The target was the SS18 N-terminal domain-containing protein from Percomorphaceae.

Target sequence: MSVAFPSARPRTKGEVTPQSIQKMLDENHHLIQCIMDYQSKGKTAECTQYQQILHRNLVYLATIADSNQNMQSPPSHPSPTHTS

Starting antibody Fv, numbered sequentially along each chain: VH: DVQLQESGPSLVKPSQTLSLTCSVTGDSIFNFAWSWIRKFPGNRLEYMGFVFYKGLAFYNPSLKSRISITRDTSKNQYYLDLNSVTTEDTATYYCANILGHYWGQGTLVTVSA VL: DIVLTQSPATLSVTPGNSVSLSCRASQSVFGYLHWYQQKSHESPRLLIKYDSKLVSGIPSRFSGSGSGTDFTLSINSVETEDFGMYFCQQLNVLPSTFGGGTKLEIK

Folding the sequences together gives this model.
């Protein structure tokens, strides 16, 4: 029932690829839509698990940026900024 | 690099709303989620919540009905509103990025009659 | 909520000696434990991230170790500038939580 998003927990020296980053960005976009939908219906308790997953994804993406201390901008774009 | 600065009143009366602003300067890849944290007398730290792009926020359940965290990206500012304060809300308030690399200097807010 | 228990509450040390500060979590935090230093009237300063990774610009006499639920911040050869409060933070589970702190003071 609950969202089956993968754990955002790093286990080993996971390989960072454009595909894995894009997958996380797509998951975050979906999570945001789910949370907004539940909140618009007043179902804040129902989105707790989605908020936990979103938080873990955000922290994990931040750790990736942190590990790449030298700045090649990570793909700055993608899903969280799908405003078009 | 990135700098954060809290601003707002240092004294608030009970039952009023505490309103603080975090002004952010500088660019960073960490500029997508910002937290408010407070330190009570006696050195206890409490994570209050964060705001994420598109205005989504998480609030610590201990504060859930009293807290609002919002943003104005055109001003690069982030806001804390804490309603119905009591003397138990006296603390130093900090804004920080979600991973804790950047913290503001903190602002002491005293709640007293 | 994940409770972080820091011990000791106060640690007195003579400069030049080494110390270890403990942080114990009520649940596993899976690599998301940070350590901060906070001196009087200053903001917290991140020392160690992700259990054991030293933050750029922090002296190498600081190190973090541990995993799961038991974590240690070590300071080799304490210097006078190291006195102050030390906090651990977990970022694995919302709400993020902090330990109660260890005060490092001159003996």
């Amino acid at each position: 029932m609950s969202v089956a998003f993968p754990s955002a927990r790093p286990r080993t020296k996971g390989e960072v690829t454009p595909q894995s980053i894009q997958k996380m960005l797509d998951e975050n976009h979906h999570l945001i839509q789910c949370i907004m939908d539940y909140q618009s219906k007043g179902k804040t308790a129902e989105c707790t698990q989605y908020q936990q997953i979103l938080h873990r994804n955000l922290v994990y993406l931040a750790t990736i940026a942190d590990s790449n201390q030298n700045m090649q901008s990570p793909p700055s774009h993608p899903s969280p900024t799908h405003t078009s | 690099d990135v700098q954060l600065q809290e601003s707002g009143p240092s004294l608030v009366k009970p039952s009023q709303t505490l309103s603080l602003t975090c002004s952010v300067t500088g660019d960073s890849i960490f500029n997508f989620a910002w937290s408010w944290i407070r330190k009570f007398p006696g050195n206890r730290l409490e994570y209050m919540g964060f705001v994420f792009y598109k205005g989504l926020a998480f609030y610590n359940p201990s504060l859930k009905s009293r807290i609002s965290i919002t943003r104005d990206t055109s001003k690069n500012q982030y806001y804390l509103d804490l309603n119905s304060v009591t003397t138990e809300d006296t603390a130093t308030y900090y804004c920080a990025n979600i991973l804790g690399h950047y913290w503001g200097q903190g602002t002491l807010v005293t709640v007293s009659a | 909520d994940i409770v972080l228990t820091q011990s000791p509450a106060t640690l007195s040390v003579t400069p030049g000696n080494s110390v270890s500060l403990s942080c114990r979590a009520s649940q596993s935090v899976f690599g998301y434990l940070h350590w901060y230093q906070q001196k009087s009237h200053e903001s917290p300063r991140l020392l160690i991230k992700y259990d054991s990774k030293l933050v750029s610009g922090i002296p190498s006499r600081f190190s973090g170790s541990g995993s799961g639920t038991d974590f240690t911040l070590s300071i080799n050869s304490v210097e006078t500038e190291d006195f102050g409060m030390y906090f651990c933070q977990q970022l694995n589970v919302l709400p993020s939580t902090f330990g109660g702190g260890t005060k490092l003071e001159i003996k």

All structures and binding outcomes were predictions, with no experimental measurements behind them.

## Candidate 1

Substituting VH Phe52 to Tyr (CDR-H2) and VL Ser96 to Gln (CDR-L3) was predicted to strengthen binding. The tyrosine preserved packing against target Ile32, Leu54 and Leu58, while the glutamine hydrogen-bonded to target His55, where serine had made no stable contact. This longer polar reach may explain the gain, although neither substitution was tested alone. The candidate became the template, the design on which the next substitutions were made.

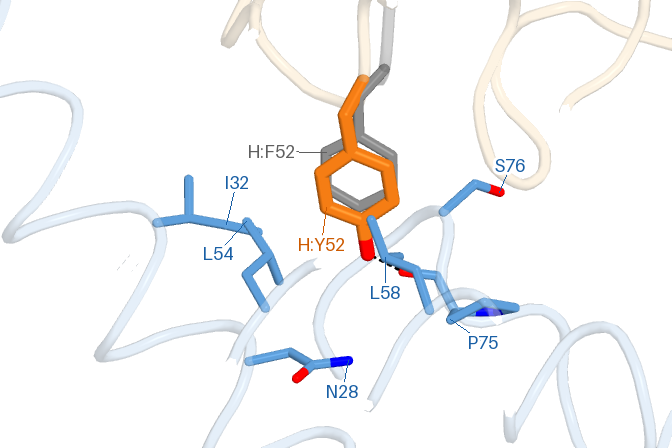
VH Phe52 to Tyr, with the old side chain gray, the new one orange, and target residues including Ile32, Leu54 and Leu58 blue. Each close-up shows one of several predicted models, with close polar atoms joined by dashes; a bond that most other predictions lack is treated as absent in the text.

## Candidate 2

With VH Phe58 to Arg (CDR-H2) and VL Gln96 to His, the candidate scored far below the template. It could not be placed reliably on the target, leaving its contacts unknown. Removing the glutamine that bonded to target His55 was one plausible cause; introducing a charge beside target Gln51 was another.

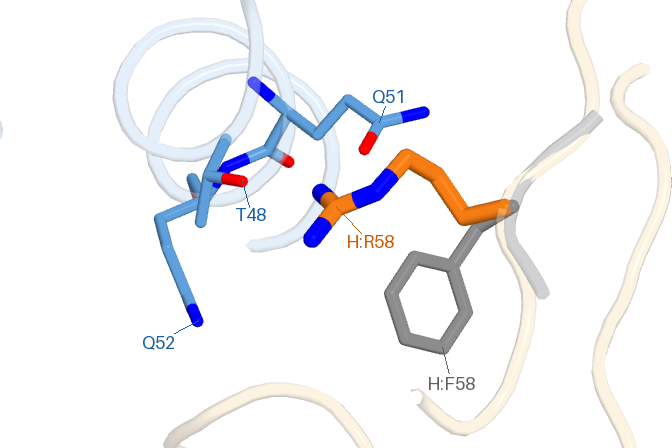
VH Phe58 to Arg, overlaid on the template's pose near target Thr48, Gln51 and Gln52.

## Candidate 3

VH Phe30 to Asn (CDR-H1) and VH His101 to Tyr (CDR-H3) were together predicted to impair binding. The tyrosine added a hydrogen bond to target Asp66, but the asparagine lost the phenylalanine's packing against target His77 and the pose shifted. The new bond apparently did not compensate.

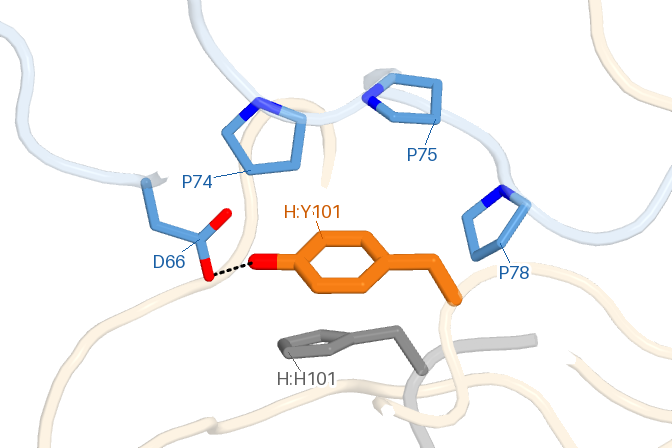
VH His101 to Tyr near target Asp66, Pro74 and Pro75.

## Candidate 4

The modelled interaction got stronger with VH His101 to Lys and VL Asn92 to Asp (CDR-L3). The lysine formed a salt bridge with target Asp66, against which histidine had only packed. The aspartate turned a marginal contact with target Arg56 into a salt bridge and a backbone hydrogen bond. Charge pairing probably outweighed the hydrogen bond lost between VL Tyr50 and target Asp66 in the shifted pose. Both substitutions entered the template.

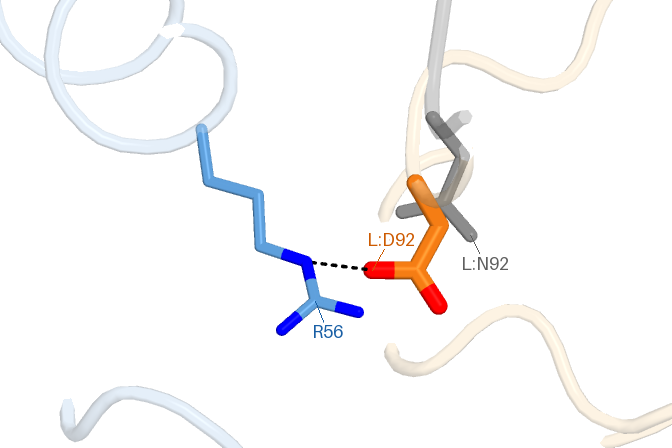
VL Asn92 to Asp beside target Arg56.

## Candidate 5

A candidate carrying VH Ile98 to Leu (CDR-H3) and VL Phe30 to Gly (CDR-L1) was expected to be a weaker binder. The leucine lay against target Leu58 and Val59 instead of His55, and the glycine gave up contact with target Pro10. VH Lys101 also lost its salt bridge, which may have added to the cost.

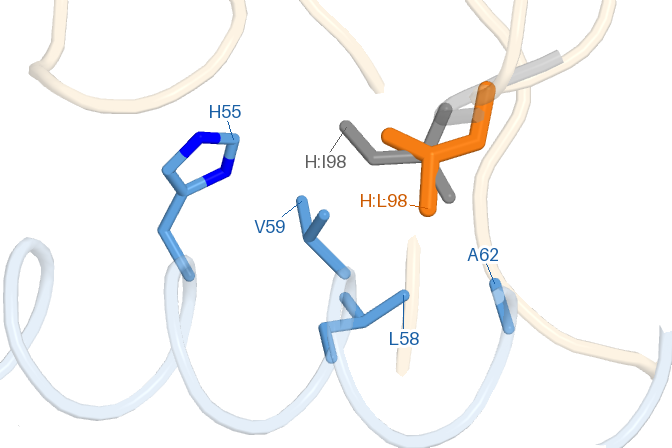
VH Ile98 to Leu among target His55, Leu58, Val59 and Ala62.

## Candidate 6

VL Tyr32 to Asp (CDR-L1) with VL Gln96 to His was predicted to weaken binding greatly. The original residues had engaged target Arg56 and Val59, and His55, respectively; no dependable pose emerged for the candidate. Histidine at VL position 96 had now twice accompanied a large decline, though never on its own.

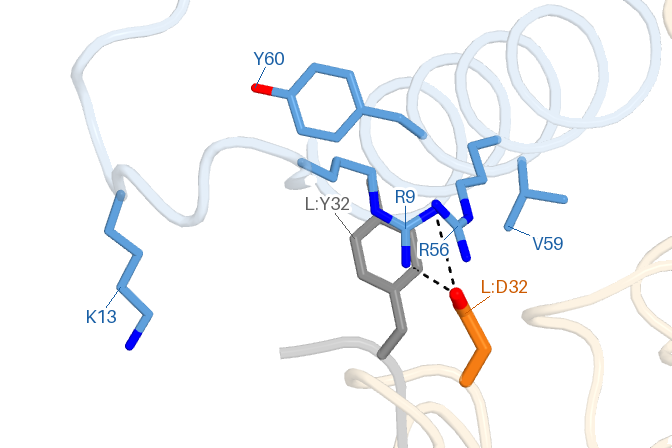
VL Tyr32 to Asp near target Arg56, Val59 and Tyr60.

## Candidate 7

VL Phe30 to Tyr left predicted binding essentially unchanged. Packing against target Pro10 faded to a glancing contact, suggesting that it contributed little. The template was retained.

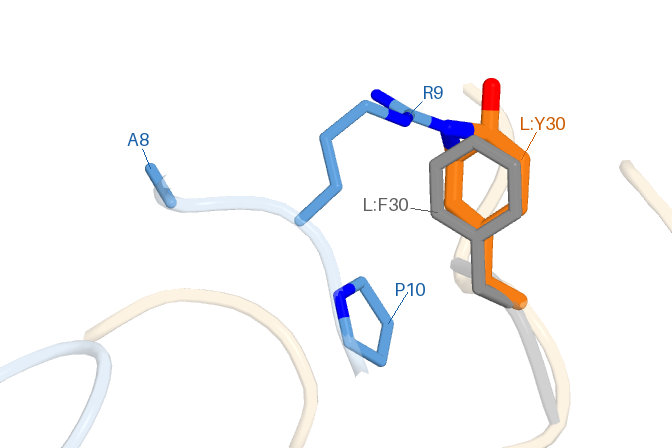
VL Phe30 to Tyr beside target Ala8, Arg9 and Pro10.

## Candidate 8

In CDR-L3, VL Val93 to Ser and VL Leu94 to Phe were predicted to improve binding. The serine, like the valine, only grazed the target. The phenylalanine kept the backbone hydrogen bond to target Gln52 and the packing against His55, but no longer packed against Gln51 or Gln52. An aromatic ring may suit that histidine, although contacts also changed elsewhere, with VH Phe50 gaining target Leu58 and VH Tyr52 gaining target Ile32. Both substitutions were carried forward.

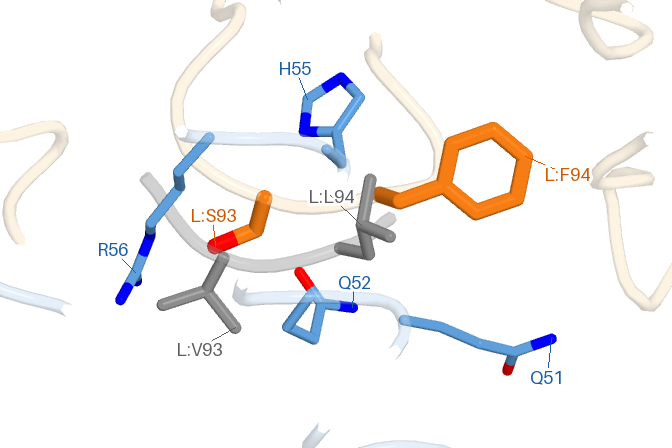
VL Val93 to Ser and VL Leu94 to Phe beside target Gln51, Gln52, His55 and Arg56.

## Candidate 9

The single substitution VH Phe58 to Leu scored above the template. Phenylalanine had contacted target Ile35, Gln51 and Leu54; leucine kept only Gln51, while nearby VH Leu56 gained packing against target Leu54. The smaller hydrophobic side chain may have let the loop settle more favorably against the helices. This candidate became the template.

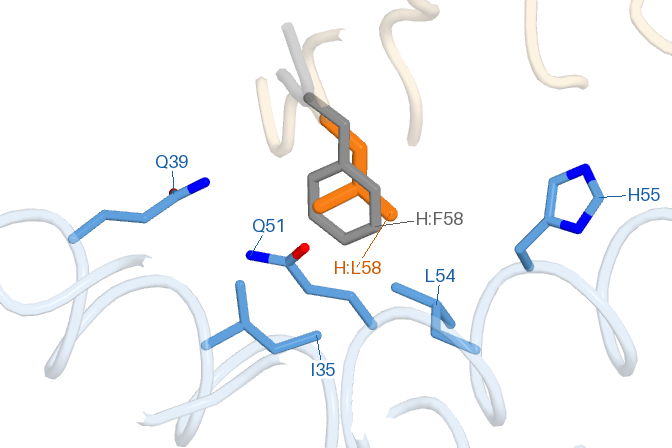
VH Phe58 to Leu near target Ile35, Gln51 and Leu54.

## Candidate 10

With VH Ser28 to Asn (CDR-H1) and VL Tyr32 to Gly, the modelled interaction got weaker. Neither residue at VH position 28 made a lasting contact, so removal of the tyrosine ring from target Val59 was the likelier cause. The pose also shifted, and both the VL Tyr50 hydrogen bond to target Thr63 and the VL Asp92 salt bridge disappeared.

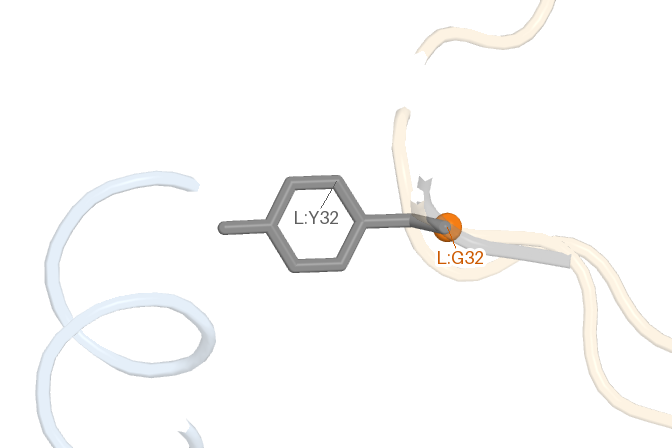
VL Tyr32 to Gly, with the template overlaid on the new pose and no target residue close enough to draw.

## Candidate 11

Combining VL Tyr32 to Glu with VL Leu91 to Phe (CDR-L3) was predicted to impair binding. Glutamate still touched target Val59, but a charged side chain was probably a poorer partner for valine than an aromatic ring. VL position 91 remained in marginal contact. Elsewhere, VH Ile98 and VH Leu99 lost packing, and VL Tyr50 lost its hydrogen bond to target Thr63.

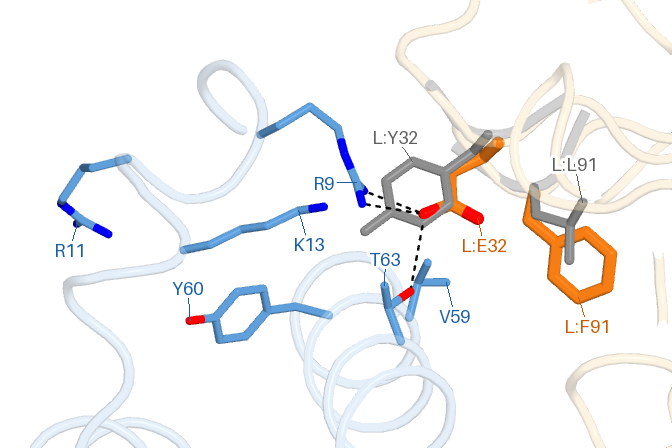
VL Tyr32 to Glu and VL Leu91 to Phe near target Val59, Tyr60 and Thr63.

## Candidate 12

VH Tyr53 to Arg (CDR-H2) with VH Leu99 to Tyr (CDR-H3) scored about level with the template. In a shifted pose, the new tyrosine added packing against target Thr63 and a hydrogen bond to Asp66, whereas the arginine largely withdrew from target Ile32. Gains and losses may have cancelled, and neither substitution was kept.

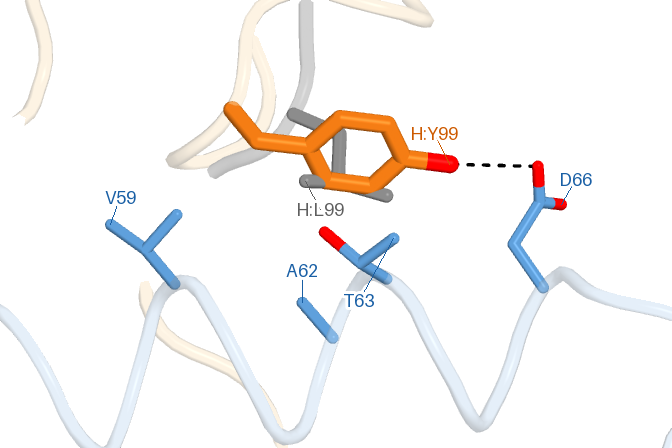
VH Leu99 to Tyr beside target Ala62, Thr63 and Asp66.

## Candidate 13

The modelled interaction was about as strong after VH Lys54 to Tyr (CDR-H2). Where lysine had only skimmed the surface, tyrosine hydrogen-bonded to target His29 and packed against His29 and Ile32. Loss of the bond between VL Tyr50 and target Thr63 possibly offset this. The template stayed as it was.

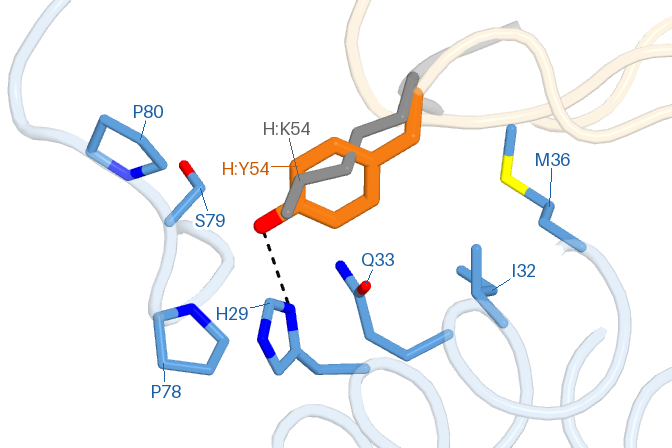
VH Lys54 to Tyr near target His29, Ile32, Gln33 and Met36.

## Candidate 14

In CDR-H1, VH Gly26 to Arg and VH Phe30 to Leu made no appreciable difference to predicted binding. Consistent with this, neither position held a persistent target contact in the template or the candidate. The substitutions were not adopted.

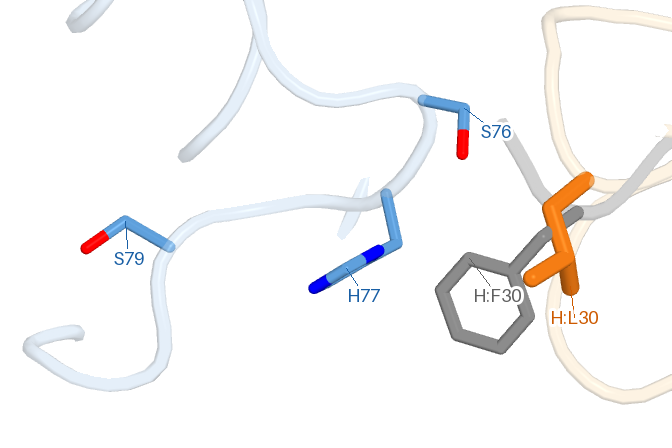
VH Phe30 to Leu near target Ser76, His77 and Ser79.

## Candidate 15

With VH Phe32 to Val (CDR-H1) and VH Ala57 to Phe (CDR-H2), the candidate was expected to be a much weaker binder. The pose shifted, VH position 32 lost a faint contact with target Ala65, and VH position 57 lost its backbone hydrogen bond to target Gln39. Added bulk may have displaced CDR-H2, or the smaller valine may have left CDR-H1 less well supported.

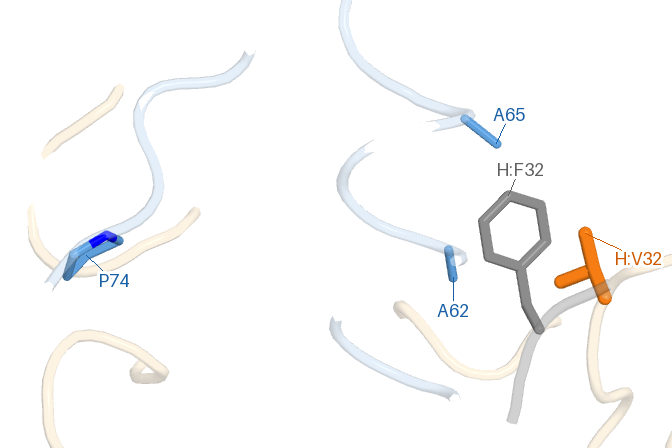
VH Phe32 to Val near target Ala62, Ala65 and Pro74.

## Candidate 16

VH Leu58 to Thr was predicted to weaken binding. Threonine still packed against target Gln51, but the pose moved: VH Leu56 lost target Ile35 and Leu54, and VH Ala57 lost its bond to target Gln39. A short, polar, beta-branched residue apparently supported the neighboring contacts less well than leucine.

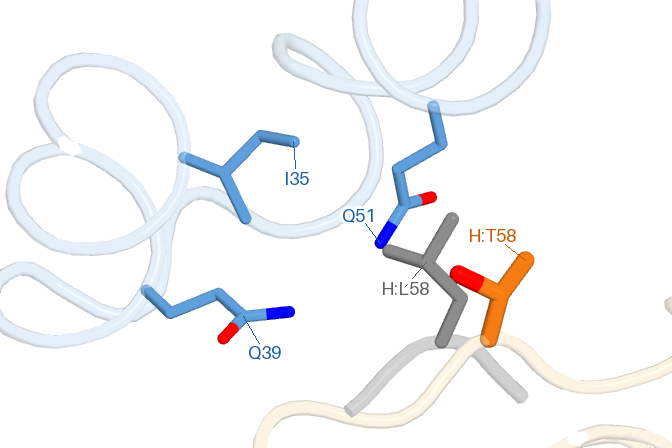
VH Leu58 to Thr beside target Ile35, Gln39 and Gln51.

## Final design and target preferences

Candidate 9 was the best overall and scored far above the starting design. It carried Phe52 to Tyr, Phe58 to Leu and His101 to Lys in VH, and Asn92 to Asp, Val93 to Ser, Leu94 to Phe and Ser96 to Gln in VL.

Final sequence: VH: DVQLQESGPSLVKPSQTLSLTCSVTGDSIFNFAWSWIRKFPGNRLEYMGFVYYKGLALYNPSLKSRISITRDTSKNQYYLDLNSVTTEDTATYYCANILGKYWGQGTLVTVSA VL: DIVLTQSPATLSVTPGNSVSLSCRASQSVFGYLHWYQQKSHESPRLLIKYDSKLVSGIPSRFSGSGSGTDFTLSINSVETEDFGMYFCQQLDSFPQTFGGGTKLEIK

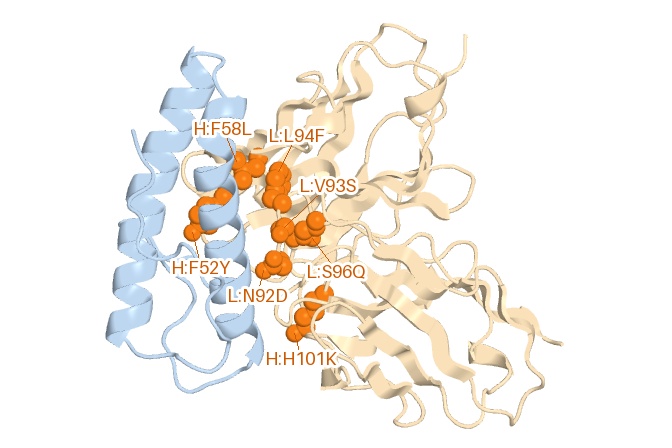
The final complex, with the target pale blue, the binder pale orange and the substituted side chains as orange spheres.

The predictions favored hydrophobic coverage of the target's helices. VH Phe50, Tyr52, Tyr53 and Leu56 covered the patch formed by target Ile32, Ile35, Met36, Leu54 and Leu58, while VH Ile98 and VL Tyr32 met target Val59. At VH position 58, single substitutions favored leucine over both phenylalanine and threonine.

Around this core, the favored design paired charges, placing VH Lys101 and VL Lys49 against target Asp66, and VL Asp92 against target Arg56. Target His55 had an aromatic partner in VL Phe94 and a hydrogen-bonding partner in VL Gln96, and further hydrogen bonds joined VL Tyr50 to target Thr63 and VH Ala57 to target Gln39.

On the less certain evidence of paired substitutions, the predictions argued against glycine or acidic residues at VL position 32, histidine at VL position 96, and a bulky VH residue 57 combined with a smaller VH residue 32. Extra contacts brought no predicted benefit in several candidates that gave up existing ones.